# Shaping a minibinder interface with a CspA family transcriptional regulator

The starting design is a 94-residue minibinder that lays its second and third helices, and the loop after them, against a CspA family transcriptional regulator from Pseudomonadota.

Target sequence: MKIGEFSRRSGLSVRMLRFYETAGVLAPRRTAAGYRDYDAADADFVRKAAMLNRAGVPLKDLALMRDCLRDKPQDFCPELRGRLAAARERLTAQMAELAQSQRLLEELLAARQGG

Starting binder sequence: SEEMREDLKEVLREYMARVEEFESPEEIDELLDDFADEMYRRMERHVSNSSGGEDKELWIKAEKIMRRYFSIDDPLTREEIMELFRRLEEELEQ

At the center, binder Ala36, Tyr40, Met66 and Phe70 gather around target Phe19. On one side, binder Asp29 and Asp33 form salt bridges with target Arg15 and Arg18, respectively. On the other, the third helix meets target Asn53 and the stretch from Pro58 to Asp61.

All structures here are predictions, and every change in binding is calculated from them rather than measured. Each mutant is made from the parent, the best binder so far, and mutations carry forward only when they improve on it.

## The third helix beside target Pro58 and Lys60

Mutating tryptophan 59 to phenylalanine is disfavored by the calculation. In the parent, the broad indole ring rests against target Lys60. A smaller ring may cover that lysine less well, but the mutant cannot be placed reliably on the target, so its contacts are unknown.

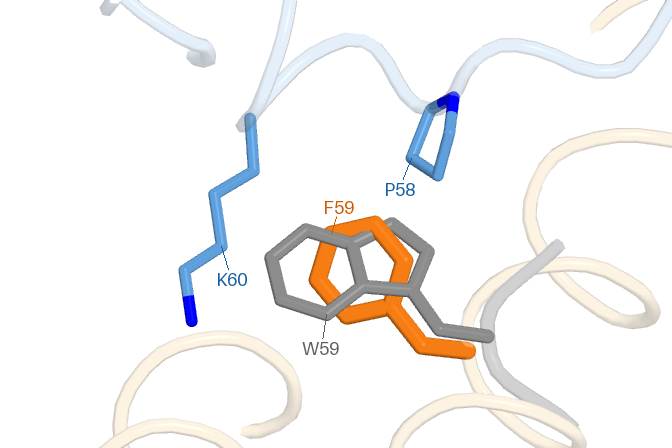
Tryptophan 59 to phenylalanine near target Pro58 and Lys60, with the old side chain in gray, the new one in orange and target residues in blue. These views use one predicted model apiece and draw its polar contacts as dashes; a bond that most other predictions lack is treated as absent in the text.

Changing glutamate 63 to tyrosine brings a large predicted loss. The glutamate lies against target Phe19, Pro58 and Leu59, and hydrogen-bonds to target Asn53 and the Leu59 backbone. No dependable arrangement emerges for the mutant. A bulky ring probably cannot reproduce the carboxylate's bonds in so enclosed a spot.

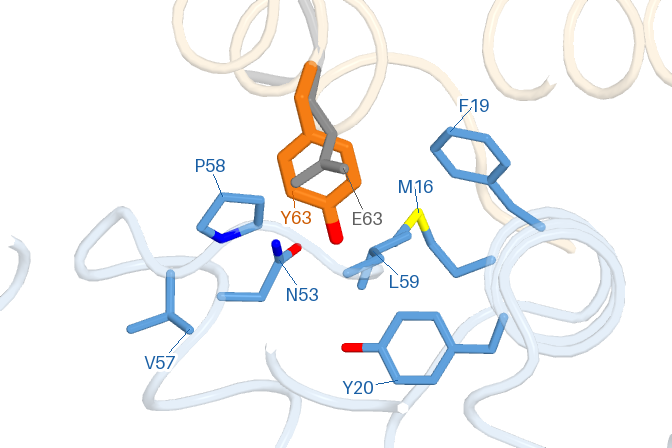
Glutamate 63 to tyrosine, overlaid on the parent's pose, among target residues including Phe19, Asn53, Pro58 and Leu59.

## Around target Arg15 and Phe19

The next mutant combines aspartate 29 to threonine, alanine 36 to glutamate and serine 48 to alanine, and the calculation strongly disfavors it. Binder position 29 gives up the charge that pairs with target Arg15, while position 36 acquires a long acidic side chain where a methyl group met target Phe19. Binder Ser48, in a loop, only grazes target Lys60. The mutant's placement is uncertain, and no single mutation can be blamed.

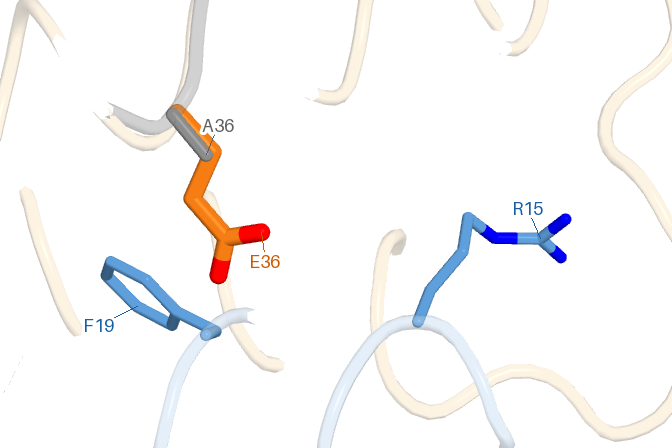
Alanine 36 to glutamate, overlaid on the parent's pose, beside target Arg15 and Phe19.

Leucine 76 to arginine gives a large predicted loss. This loop leucine leans on target Arg15, whose long side chain offers a surface for nonpolar contact. Arginine may spoil that fit as well as bringing like charges together, though there is no trustworthy model of the complex to confirm it.

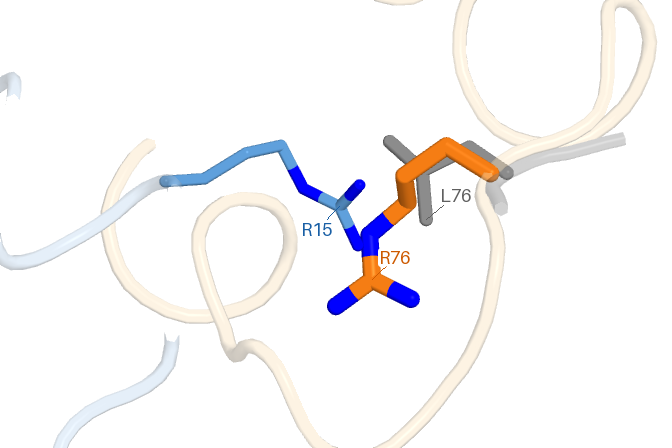
Leucine 76 to arginine, superimposed on the parent's pose, next to target Arg15.

Together, alanine 36 to glycine, aspartate 37 to alanine and methionine 66 to isoleucine are favored by the calculation, and this mutant becomes the parent. Binder Ile66 keeps the methionine's contact with target Phe19, while Gly36 only brushes that ring and Ala37 gives up a hydrogen bond to target Thr22. Binder Ile60 and Glu63 also draw away from target Pro58 and Phe19, respectively.

These thinner contacts do not explain the gain. Alanine suits a helix better than aspartate, and isoleucine is less flexible than methionine, but neither effect is tested alone.

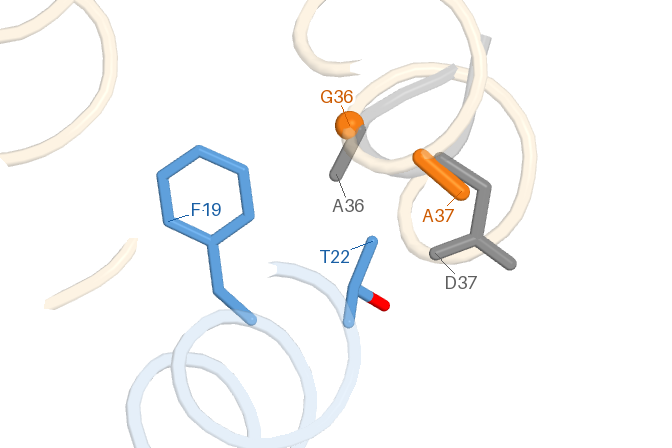
Aspartate 37 to alanine and alanine 36 to glycine, facing target Phe19 and Thr22.

Combining tyrosine 69 to asparagine, phenylalanine 70 to isoleucine and leucine 76 to isoleucine produces a large predicted loss. In the parent, Phe70 spans target Arg15, Met16 and Phe19, whereas binder Tyr69 and Leu76 only skim target Arg15. Removing the ring at position 70 is a plausible cause, but the mutations arrive together and leave the docking unresolved.

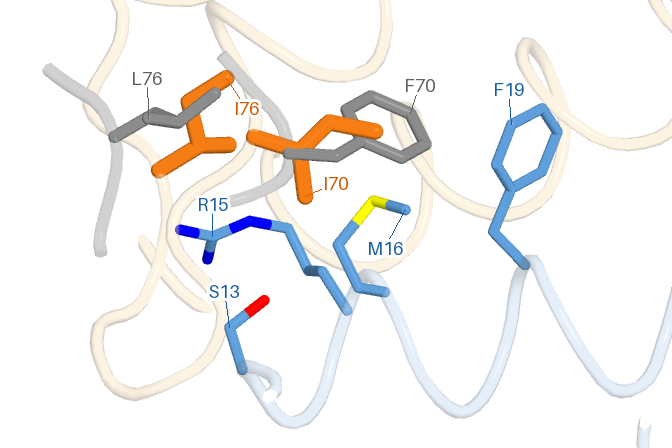
Phenylalanine 70 to isoleucine and leucine 76 to isoleucine, overlaid on the parent's pose, with target Ser13, Arg15, Met16 and Phe19.

## The aromatic center and its rim

Isoleucine 60 to glutamine leaves predicted binding about the same, so the parent stays. The isoleucine lightly touches target Gly56. Glutamine settles against target Pro58, but binder Trp59 loses its contact with target Lys60, and the changes may offset each other.

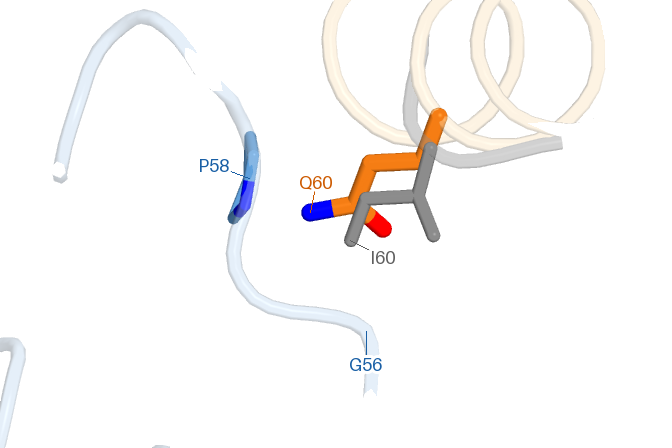
Isoleucine 60 to glutamine beside target Gly56 and Pro58.

The calculation strongly disfavors phenylalanine 70 to methionine. Methionine preserves the backbone hydrogen bond to target Ser13 and still meets target Arg15 and Phe19, but no longer Met16. Binder Tyr40 also parts from target Thr22, and new contacts elsewhere with target Arg15 and Pro58 do not compensate. The site appears to need the breadth of a flat ring as well as hydrophobicity.

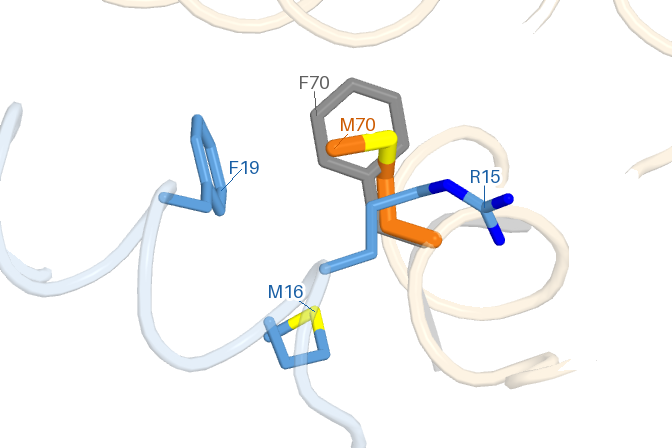
Phenylalanine 70 to methionine among target Arg15, Met16 and Phe19.

A mutant carrying tyrosine 40 to serine, isoleucine 66 to valine and serine 71 to aspartate shows a predicted loss. The short Ser40 cannot cover target Thr22 and Ala23 as the tyrosine does. Binder Val66 still meets target Phe19, and position 71 remains peripheral. Binder Ile60 gains contact with target Pro58 and Arg90, but Asp29 loses its salt bridge to target Arg15. The missing ring and the broken bridge may both contribute.

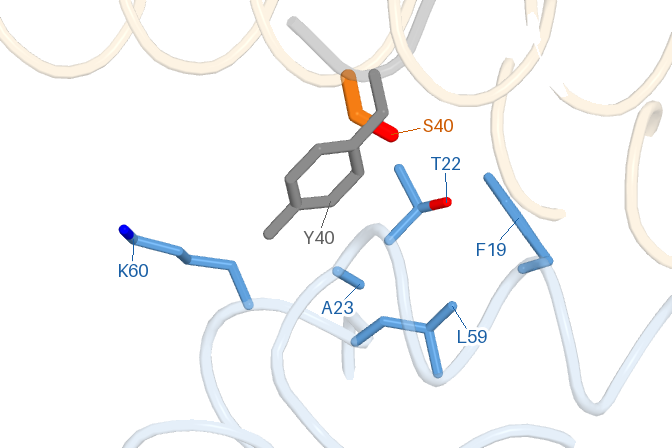
Tyrosine 40 to serine with target Phe19, Thr22, Ala23, Leu59 and Lys60.

Aspartate 33 to serine, alanine 37 to methionine and isoleucine 66 to glutamine are, as a set, strongly disfavored. They remove the acid that pairs with target Arg18, add bulk near target Thr22 and put a polar amide where a hydrocarbon met target Phe19. Any of these could be costly, and the mutant has no well-defined binding mode to help separate them.

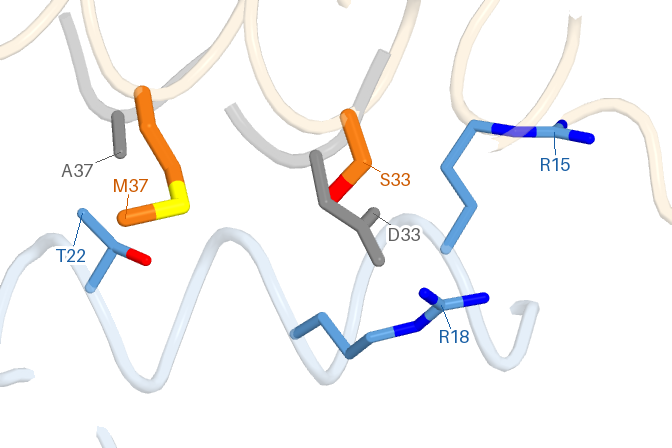
Alanine 37 to methionine and aspartate 33 to serine near target Arg15, Arg18 and Thr22.

With isoleucine 60 to tyrosine, tyrosine 69 to valine and aspartate 74 to glutamate, the predicted loss is large. Binder Tyr60 reaches target Pro58 and hydrogen-bonds to target Arg90, while positions 69 and 74 stay at the fringe of target Arg15. Binder Tyr40 trades target Thr22 for Leu59 and the Lys60 backbone. The contacts offer no clear explanation, a reminder that added interactions need not improve a design.

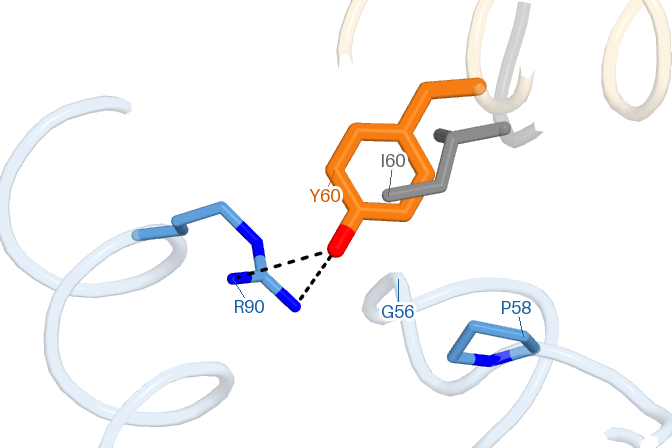
Isoleucine 60 to tyrosine with target Gly56, Pro58 and Arg90.

## The edge at target Lys60 and Arg83

Lysine 56 to glutamate, tryptophan 59 to phenylalanine and phenylalanine 70 to tyrosine together are roughly neutral in the calculation, and the parent is retained. Binder Lys56 sits near the like-charged target Arg83, whereas Glu56 forms a salt bridge with target Lys60, although it lies close to target Asp61. Both replacement rings keep their predecessors' contacts. A flat result like this can conceal opposing effects.

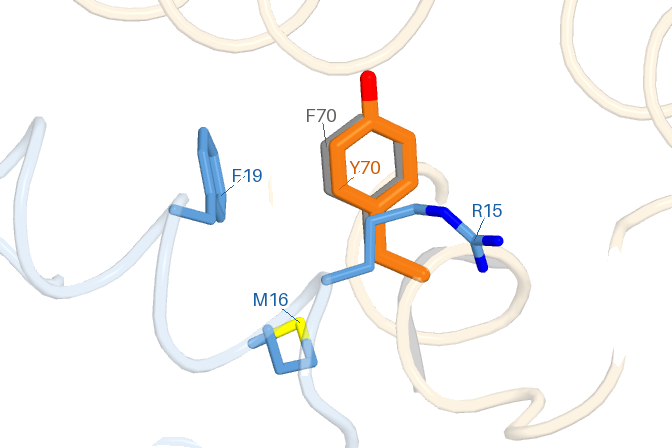
Phenylalanine 70 to tyrosine among target Arg15, Met16 and Phe19.

Tryptophan 59 to phenylalanine, now made alone in the current parent, gives a large predicted loss. The tryptophan's contact with target Lys60 disappears, and phenylalanine finds no lasting partner, although binder Asp33 gains packing against target Arg18. The smaller ring can reach the lysine, as the preceding mutant shows, but seems to do so less dependably.

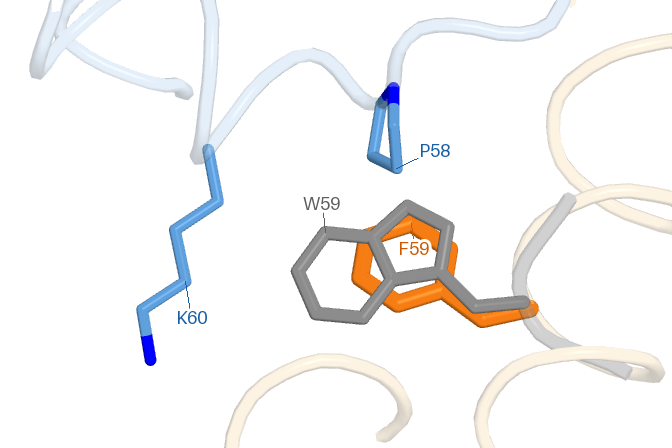
Tryptophan 59 to phenylalanine beside target Pro58 and Lys60.

On its own, lysine 56 to glutamate yields a predicted gain and is carried into the new parent. A positive charge near target Arg83 gives way to a carboxylate that bridges to both target Lys60 and Arg83, which apparently outweighs the nearness of target Asp61.

The neighbors adjust too. Target Lys60 loses its contacts with binder Ser48 and Trp59, but meets binder Val47 and forms a backbone hydrogen bond with binder Tyr40. Binder Ile60 returns to target Pro58. In the neutral triple mutant, Phe59 may have canceled the benefit of Glu56, though the effect of Tyr70 is never isolated.

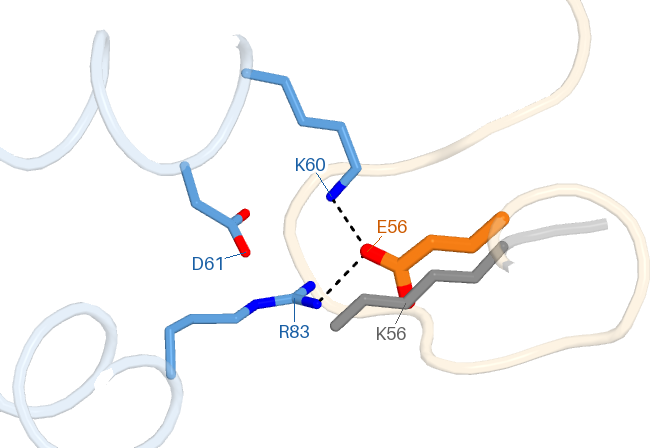
Lysine 56 to glutamate with target Lys60, Asp61 and Arg83.

## Binder Tyr40 and the loop over target Arg15

Tyrosine 40 to phenylalanine makes little predicted difference and is not kept. Without the hydroxyl, the hydrogen bond to the target Lys60 backbone goes, and contact with target Thr22 also lapses. The ring still lies against target Phe19 and Ala23, and both it and binder Met43 now touch target Lys60. This suggests that the ring matters more than its hydroxyl.

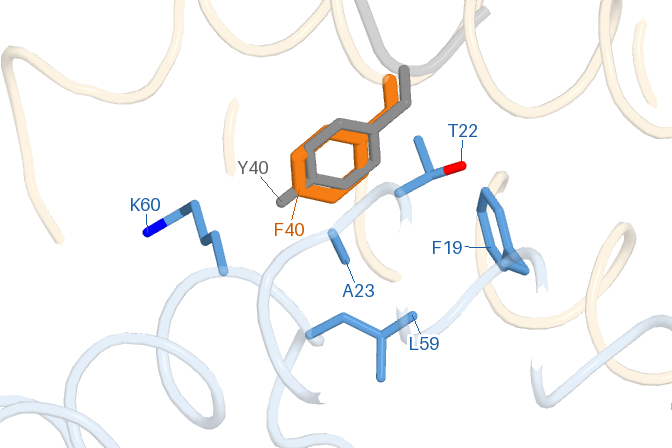
Tyrosine 40 to phenylalanine with target Phe19, Thr22, Ala23, Leu59 and Lys60.

The combination of tyrosine 40 to leucine, tyrosine 69 to serine and leucine 76 to phenylalanine is strongly disfavored. Binder Leu40 retains contact with target Phe19, Thr22 and Ala23 but cannot bond to the Lys60 backbone. Binder Phe76 only grazes target Arg15, where leucine fitted closely, and position 69 stays marginal. Since Phe40 sheds the same hydrogen bond at little cost, altered shape at these positions is a likelier cause, though their shares cannot be separated.

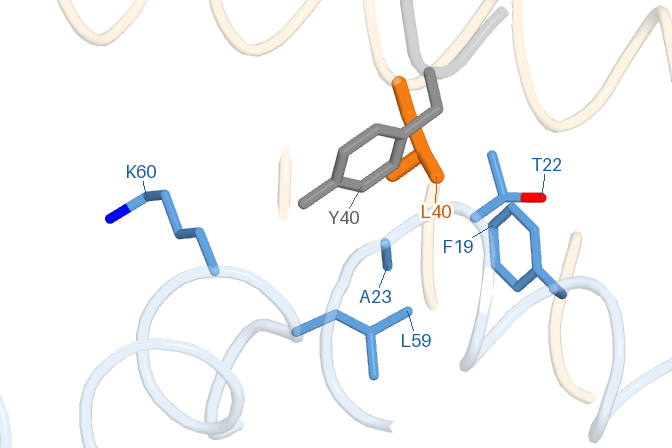
Tyrosine 40 to leucine with target Phe19, Thr22, Ala23, Leu59 and Lys60.

Mutating leucine 76 to glutamate causes a large predicted loss. An acid might seem a natural partner for target Arg15, yet it makes no persistent contact. That arginine instead engages binder Asp74 and the Pro75 backbone, releasing the Ile72 backbone, and binder Phe70 loses touch with target Phe19. With both charges disfavored at position 76, leucine's nonpolar shape probably helps seat the loop.

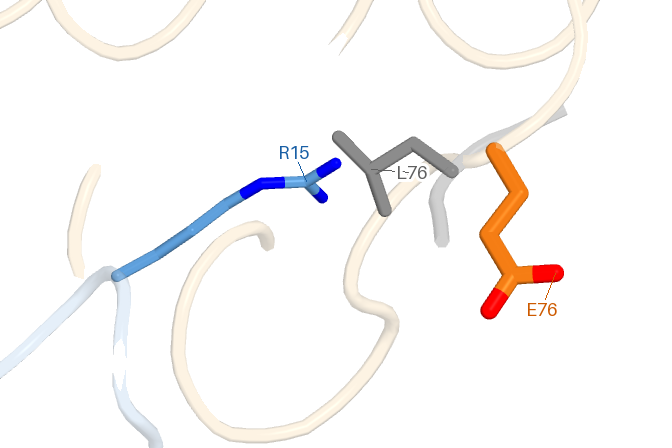
Leucine 76 to glutamate next to target Arg15.

## The interface as a whole

The best design carries alanine 36 to glycine, aspartate 37 to alanine, lysine 56 to glutamate and methionine 66 to isoleucine. It shows a large predicted gain over the start, and its interface is modelled with confidence.

Final binder sequence: SEEMREDLKEVLREYMARVEEFESPEEIDELLDDFGAEMYRRMERHVSNSSGGEDEELWIKAEKIIRRYFSIDDPLTREEIMELFRRLEEELEQ

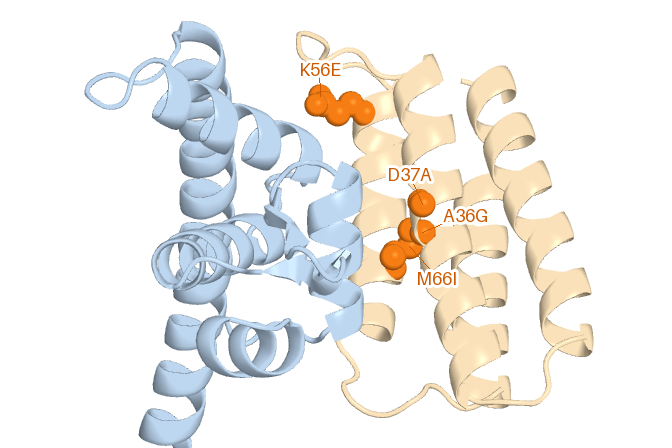
The final complex, with the target in pale blue, the binder in pale orange and side chains that differ from the start as orange spheres.

The predictions favor a binder that surrounds target Phe19 with nonpolar surface: aromatic rings at positions 40 and 70, and isoleucine at 66, accompanied by small residues at 36 and 37. Around this center they favor acids facing the target's basic residues, with binder Asp29 at target Arg15, Asp33 at target Arg18, and Glu56 at target Lys60 and Arg83. Of these acids, only Glu56 is tested alone. Binder Glu63 and Arg67 supply hydrogen bonds to target Asn53, although Arg67 is never varied.

The calculation also prefers to keep tryptophan at binder position 59 and leucine at 76. The changes it argues against are removing the ring at 70 or, less certainly, at 40, putting a bulky aromatic at 63, and placing either charge at 76, even with a target arginine close by.